# A helical minibinder against a PadR-family transcription regulator

The starting design is an 82-residue helical minibinder that lays its fourth helix across the helices, strands and loops of its target, with the other three helices adding contacts at the margins. The target is a transcription regulator PadR N-terminal domain-containing protein from Pseudomonadota. Nothing here was measured in an assay: structures and effects on binding are all model predictions.

Target sequence: MKRHRAPSPQMETLLAVLASAPREWFYGYPLMKAAGLQSGTLYPLLVRLEAKGLVESEWREPEQPGKPPRHAYRLTSAGVALARTVVERGSDPDGVRVP

Starting design: MSRAERELRKAFREIFEESEEFKKIKDEELKRRLVEAGEEVIEKFLGGKEEASEEEAEDVMDLALNIFWMYLRPEWEKMAAQ

Structure prediction before any mutation:
Amino acid sequence: MKRHRAPSPQMETLLAVLASAPREWFYGYPLMKAAGLQSGTLYPLLVRLEAKGLVESEWREPEQPGKPPRHAYRLTSAGVALARTVVERGSDPDGVRVP
Amino acid sequence: MSRAERELRKAFREIFEESEEFKKIKDEELKRRLVEAGEEVIEKFLGGKEEASEEEAEDVMDLALNIFWMYLRPEWEKMAAQ
Repeated sequence: MKRHRAPSPQMETLLAVLASAPREWFYGYPLMKAAGLQSGTLYPLLVRLEAKGLVESEWREPEQPGKPPRHAYRLTSAGVALARTVVERGSDPDGVRVP
Repeated sequence: MSRAERELRKAFREIFEESEEFKKIKDEELKRRLVEAGEEVIEKFLGGKEEASEEEAEDVMDLALNIFWMYLRPEWEKMAAQ
């Protein structure tokens, strides 16, 4: 069974959250809460997306001494394109369209 | 151990212990070391604090979870490449 273009519901949820602000960087733990996903689901999904070039990440230095560094994530251009396709399909409940 | 640290350690262990991806790891010693590494982060940034704001707790939890899952990243990349 091939599911190359049909992400899981959990992946679709994550992509929708990231695509709600595609120019913004997100931290993982707030993403967990926004997407309603457990860490054991969210973080592996982010790793897979990054490995596929759909998400990029970077470490952010703390603003003040004594605070922890943070790891931020954002959709790449390819990730934005995929996420928009997924969001549009999820917001069109009328079913399949044939051009 | 302070109350803030104790509470966050408990939350951290619960997250990891319910993870199906973590359950797939057969090396029990590795699993123990990964949990300890995250708890060391929590101790480093919350040790000695009786209270922590939500922002402080979220920042520390975020780091602990990133270190935890990033340590596993080479294994995930191997599986994804197959």

Midway along binder helix 4, Asp62 hydrogen-bonds to the backbone of target Gly28 and Tyr29 and forms a salt bridge with target Arg70. Binder Glu58, Met61, Asp62 and Leu65 gather around target Tyr29, while binder Leu63 rests on target Trp59, Pro68 and Pro69. Farther along, binder Trp69 covers target Ser39, Gly40, Tyr43 and Pro44.

## Along helix 4

The first candidate, A57L with R73K, is predicted to bind about as tightly as the start, which remains the working design. Binder position 57 makes no lasting contact as alanine or leucine. At position 73, lysine gives up arginine's salt bridge with target Glu50 and lies against target Val47, suggesting that the bridge is dispensable.

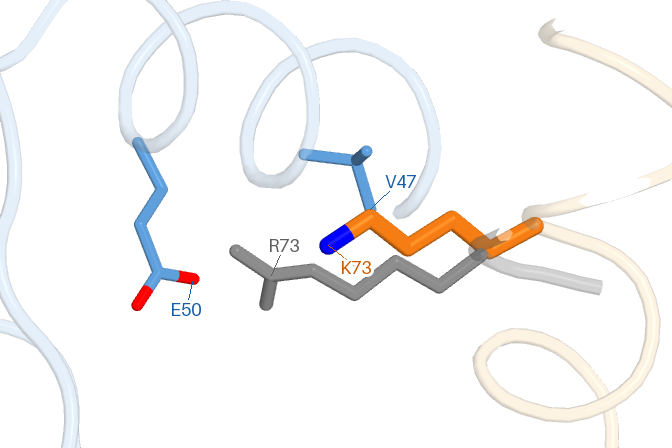
R73K beside target Val47 and Glu50, with the old side chain in gray, the new one in orange and target residues in blue. Dashes in these pictures mark polar contacts in a single prediction; only those that persist from model to model count as bonds in the text.

Combining M61V with D62F weakens predicted binding. Valine has less reach than the methionine that touches target Tyr29, and phenylalanine can neither accept backbone hydrogen bonds nor pair with target Arg70 as a carboxylate does. The model cannot place this candidate reliably, so these explanations are inferences from the original contacts.

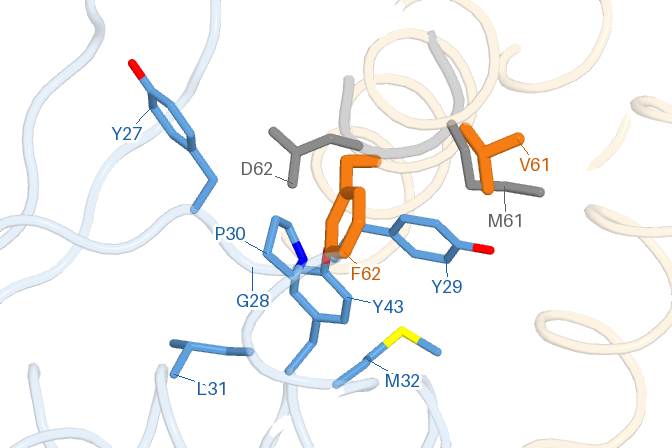
D62F and M61V laid onto the earlier design's pose, near target Gly28, Tyr29 and Met32.

A candidate carrying D62Y and N66H is also predicted to bind more weakly. In the working design, binder Asn66 lies against target His71 and hydrogen-bonds to target Tyr73, one helical turn from Asp62. Replacing both compact polar groups with rings may disrupt their hydrogen bonds, though the new pose is uncertain.

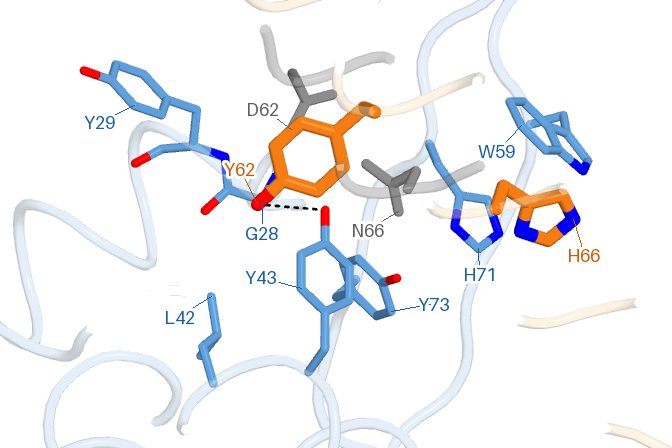
D62Y and N66H with target Gly28, Tyr29, His71 and Tyr73.

With D62R and N66E, predicted binding is far weaker. No dependable pose emerges, but arginine would bring a positive charge toward target Arg70, and glutamate cannot donate a hydrogen bond as asparagine can. Either substitution could contribute.

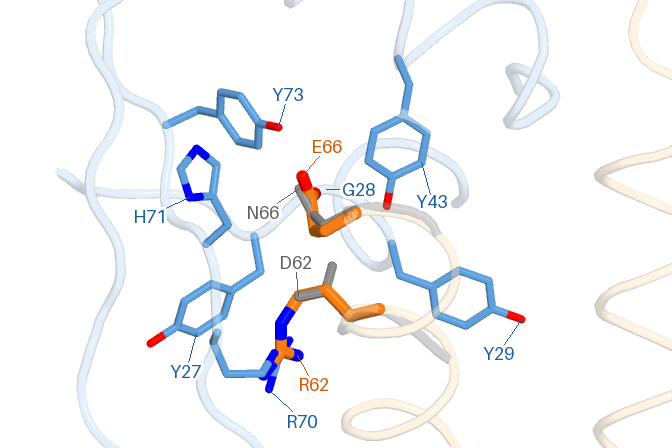
D62R and N66E laid onto the earlier design's pose, near target Tyr29, Arg70, His71 and Tyr73.

## The charged rim

E21F, in binder helix 2, leaves predicted binding essentially unchanged. The glutamate touches target Pro44 and forms a salt bridge with target Arg48, whereas phenylalanine finds no consistent partner. Binder Met70 also loses contact with target His71. These losses appear to have little net cost, and the start is still the working design.

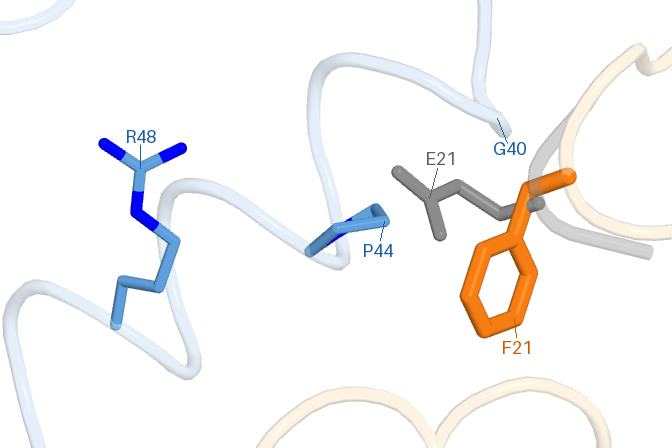
E21F with target Gly40, Pro44 and Arg48.

The candidate with F45Y and D59E is predicted to bind more tightly and becomes the working design. Tyr45, in binder helix 3, covers the same target loop residues as phenylalanine: Gly66, Lys67 and Pro68. Glu59, in helix 4, keeps aspartate's contacts with target Pro68 and Arg70 and adds a salt bridge to target Lys67. Its extra methylene plausibly brings both basic groups within reach, although the paired change leaves the credit unassigned.

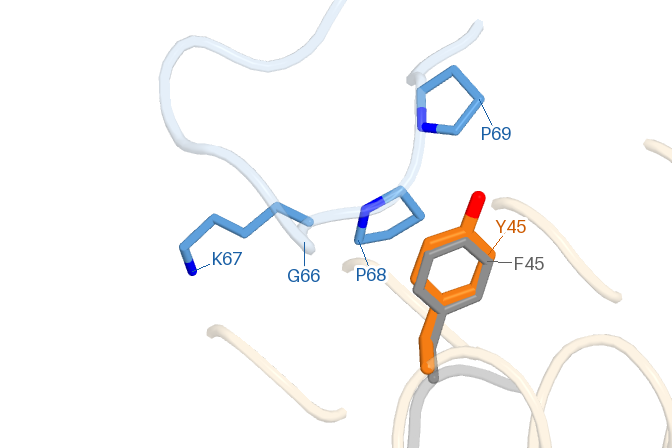
F45Y beside target Gly66, Lys67, Pro68 and Pro69.

F12L together with E59D gives weaker predicted binding. Position 12, in binder helix 1, has no persistent target contact in either form. Returning to aspartate keeps the bridge to target Arg70 but loses the one to Lys67. This fits a need for reach at position 59, though an effect of Leu12 within the binder cannot be excluded.

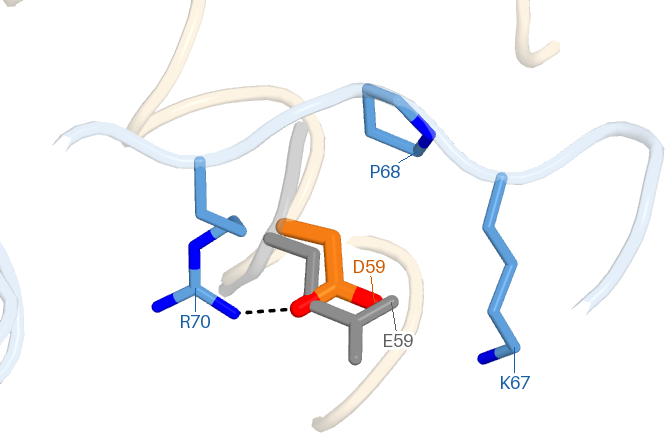
E59D with target Lys67, Pro68 and Arg70.

E59Q alone also lowers predicted affinity. Glutamine is about as long as glutamate and still lies against target Pro68 and Arg70, but its neutral amide forms no salt bridge. Nearby, binder Glu58 loses its bridge to target Lys33, and binder Asp62 and Leu65 no longer pack against target Tyr29. The charge at position 59 thus appears to help seat this stretch of helix.

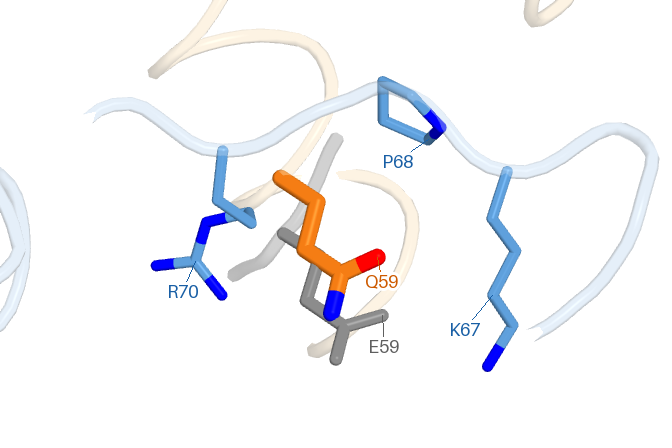
E59Q with target Lys67, Pro68 and Arg70.

The E58F candidate is predicted to bind more weakly. Phenylalanine still touches target Tyr29, but it merely rests against target Lys33, where glutamate forms a salt bridge. The charge pair seems to be worth more than the aromatic surface, even with a new hydrogen bond from binder Asn66 to target His71.

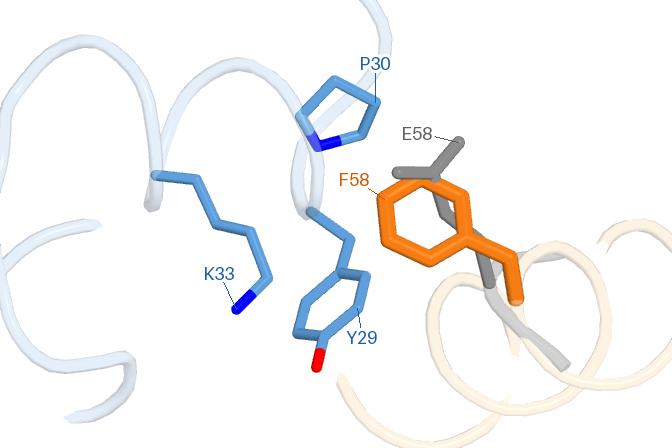
E58F with target Tyr29, Pro30 and Lys33.

## The backbone at target Gly28 and Tyr29

Pairing D62Y with Y71L makes predicted binding far weaker. Binder Tyr71 has no regular contact with the target, so suspicion falls mainly on exchanging the Asp62 carboxylate for a bulky ring. The pose is unresolved, however, and Tyr71 could matter to the binder's own fold.

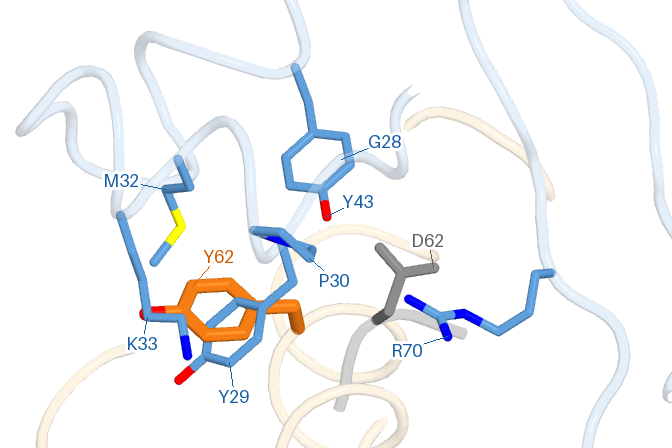
D62Y laid onto the earlier design's pose, near target Gly28, Tyr29 and Arg70.

D62N on its own is predicted to bind far more weakly. Asparagine nearly preserves aspartate's shape, yet the model no longer settles on a pose. Target Gly28 and Tyr29 begin a helix, where exposed backbone NH groups generally favor an anion, and target Arg70 lies alongside. A neutral amide cannot form the salt bridge and is a poorer hydrogen-bond acceptor, which points to the carboxylate itself as the important feature.

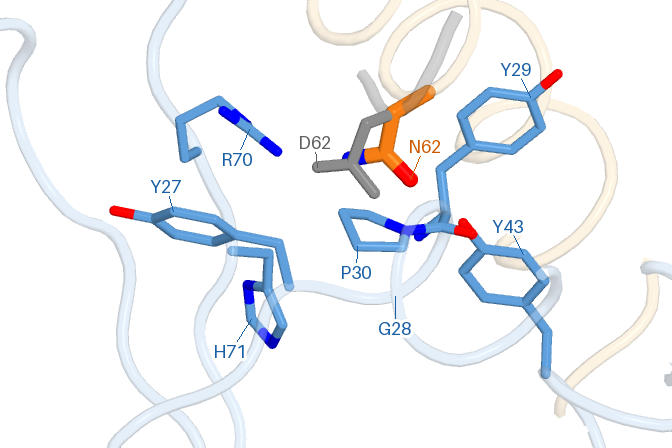
D62N laid onto the earlier design's pose, near target Gly28, Tyr29 and Arg70.

A large drop in predicted affinity follows D62T with W69L. Threonine is uncharged and branches close to the backbone. Leucine offers less surface than binder Trp69, which in the working design covers target Ser39, Gly40 and Tyr43 and hydrogen-bonds to the serine. The new contacts are uncertain, and the cost of W69L cannot be separated from that of losing Asp62.

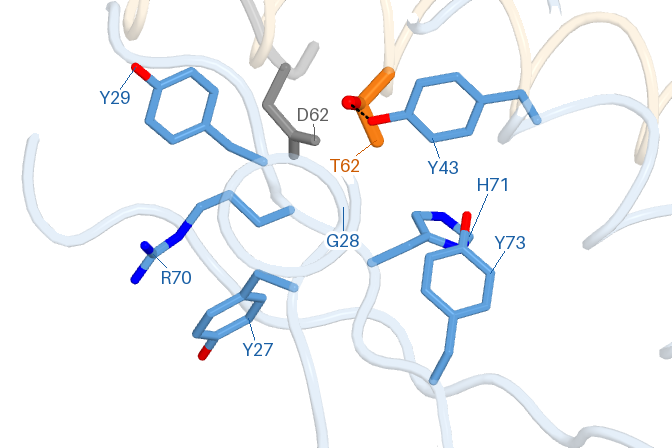
D62T with target Gly28, Tyr29, Tyr43 and Arg70.

## The target surface from Tyr29 to Tyr43

F16V with F68Q tightens predicted binding, and both substitutions join the working design. Neither binder phenylalanine, in helix 1 or helix 4, has a steady target contact. Val16 only grazes target Ser39, and Gln68 has no target partner. The contacts change mostly elsewhere: binder Ile15 meets target Tyr29, binder Glu18 gains a backbone hydrogen bond with target Gln38, and binder Ser19 bonds to the backbone of target Gly40, while binder Leu65 leaves target Ser39. Removing bulk may let helix 1 settle differently against the target, but neither substitution is tested alone.

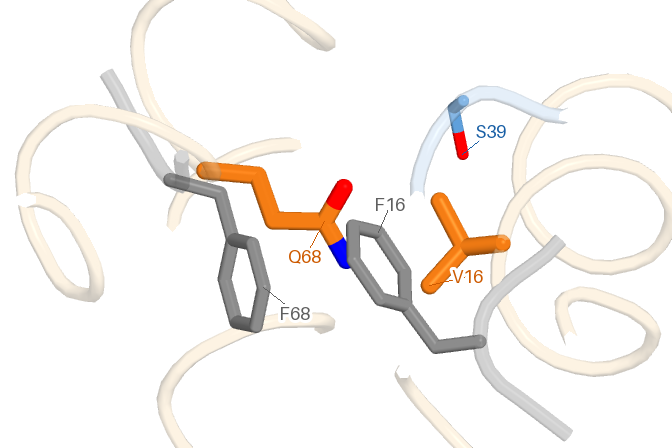
F16V and F68Q with target Ser39.

The candidate bearing M61W and L65T is predicted to bind far more weakly. Trp61 keeps methionine's contact with target Tyr29 and also reaches target Met32, while Thr65 retains target Tyr43 but loses Tyr29. Binder Asn66 gains contact with target Tyr43, but the newly formed contacts of binder Ile15, Glu18 and Ser19 disappear. The large indole may displace helix 1, or the small, polar threonine may fill the space between the target tyrosines less well than leucine.

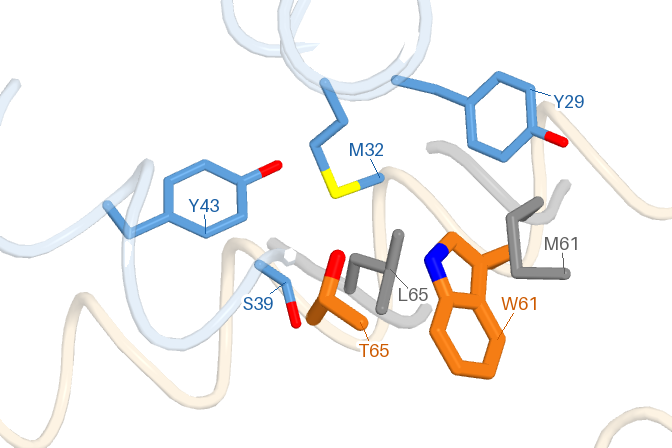
L65T and M61W with target Tyr29, Met32, Ser39 and Tyr43.

For D62T with R73H, predicted binding is again far weaker. Binder Arg73 has no stable target contact in the current working design, so the likelier cause is the missing carboxylate at position 62. There is no trustworthy pose to confirm this.

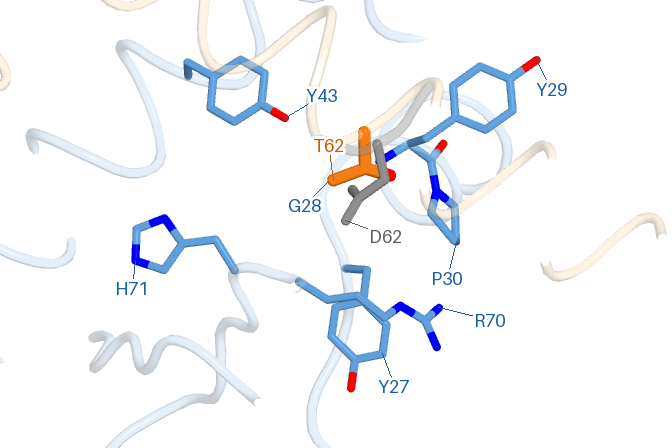
D62T with target Gly28, Tyr29, Pro30 and Arg70.

D62M alone sharply reduces predicted affinity. Methionine abandons aspartate's partners, target Gly28, Tyr29 and Arg70, and lies against target Ser39 and Tyr43 as the binder shifts. Binder Ile15 moves from target Tyr29 to Gly40, and the hydrogen bonds of binder Glu18 and Ser19 are lost. Binder Glu21 now pairs with target Arg48 and binder Glu55 touches target Tyr29, but these contacts apparently cannot replace the polar anchor.

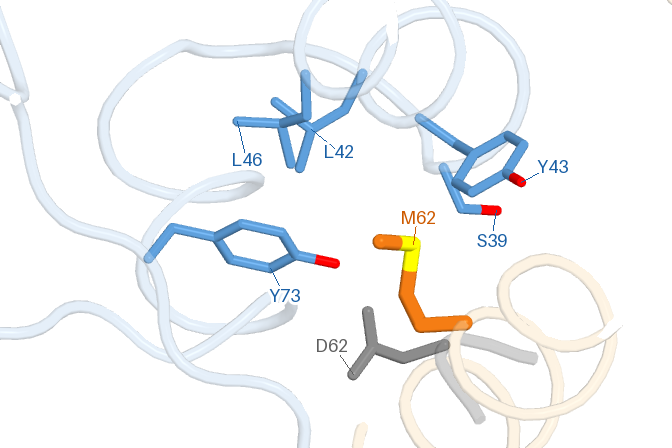
D62M with the old binder laid onto the new pose, near target Ser39, Leu42 and Tyr43.

E21F, applied to the current working design, is predicted to bind far more tightly and is kept. Here Glu21 touches target Gly40, whereas Phe21 has no lasting target contact, and binder Ser19 loses its hydrogen bond to that glycine. The contacts do not explain the gain. Because the same substitution is neutral in the starting design, its effect seems to depend on the intervening changes, perhaps through packing within the binder.

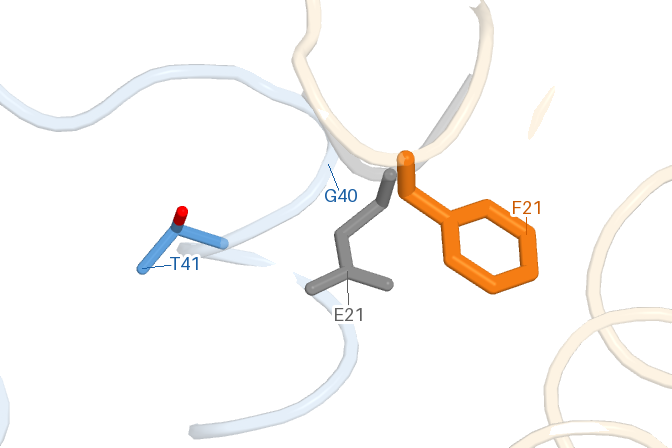
E21F with target Gly40 and Thr41.

## The whole interface

The best design of the series carries F16V, E21F, F45Y, D59E and F68Q. It is predicted to bind far more tightly than the start, and its interface is modelled with confidence.

Final design: MSRAERELRKAFREIVEESEFFKKIKDEELKRRLVEAGEEVIEKYLGGKEEASEEEAEEVMDLALNIQWMYLRPEWEKMAAQ

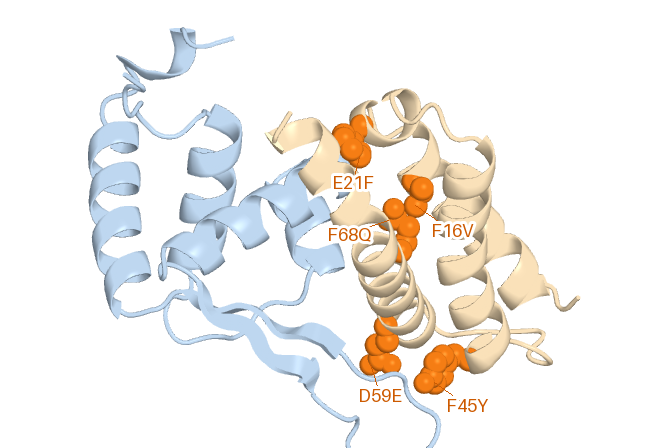
The final complex, with the target in pale blue, the binder in pale orange and side chains that differ from the start as orange spheres.

Above all, the predictions favor aspartate at binder position 62, where it meets the backbone of target Gly28 and Tyr29 and the charge of target Arg70. They also favor glutamates at binder positions 58 and 59, facing target Lys33 and Lys67 respectively.

Around this acidic patch, the best design keeps hydrophobic side chains: Met61 and Leu65 on target Tyr29, Leu63 on target Trp59, Pro68 and Pro69, and Trp69 on target Tyr43, Pro44 and Val47. An aromatic ring at binder position 45 covers the target loop from Gly66 to Pro68. None of these is tested in isolation. Binder positions 16, 21 and 68 make little direct contact, and valine, phenylalanine and glutamine there are best treated as a set.

The predictions argue against any of the tested replacements for Asp62, even asparagine, against removing the charge at binder position 58 or 59, and against combining a bulky residue at 61 with a small polar one at 65.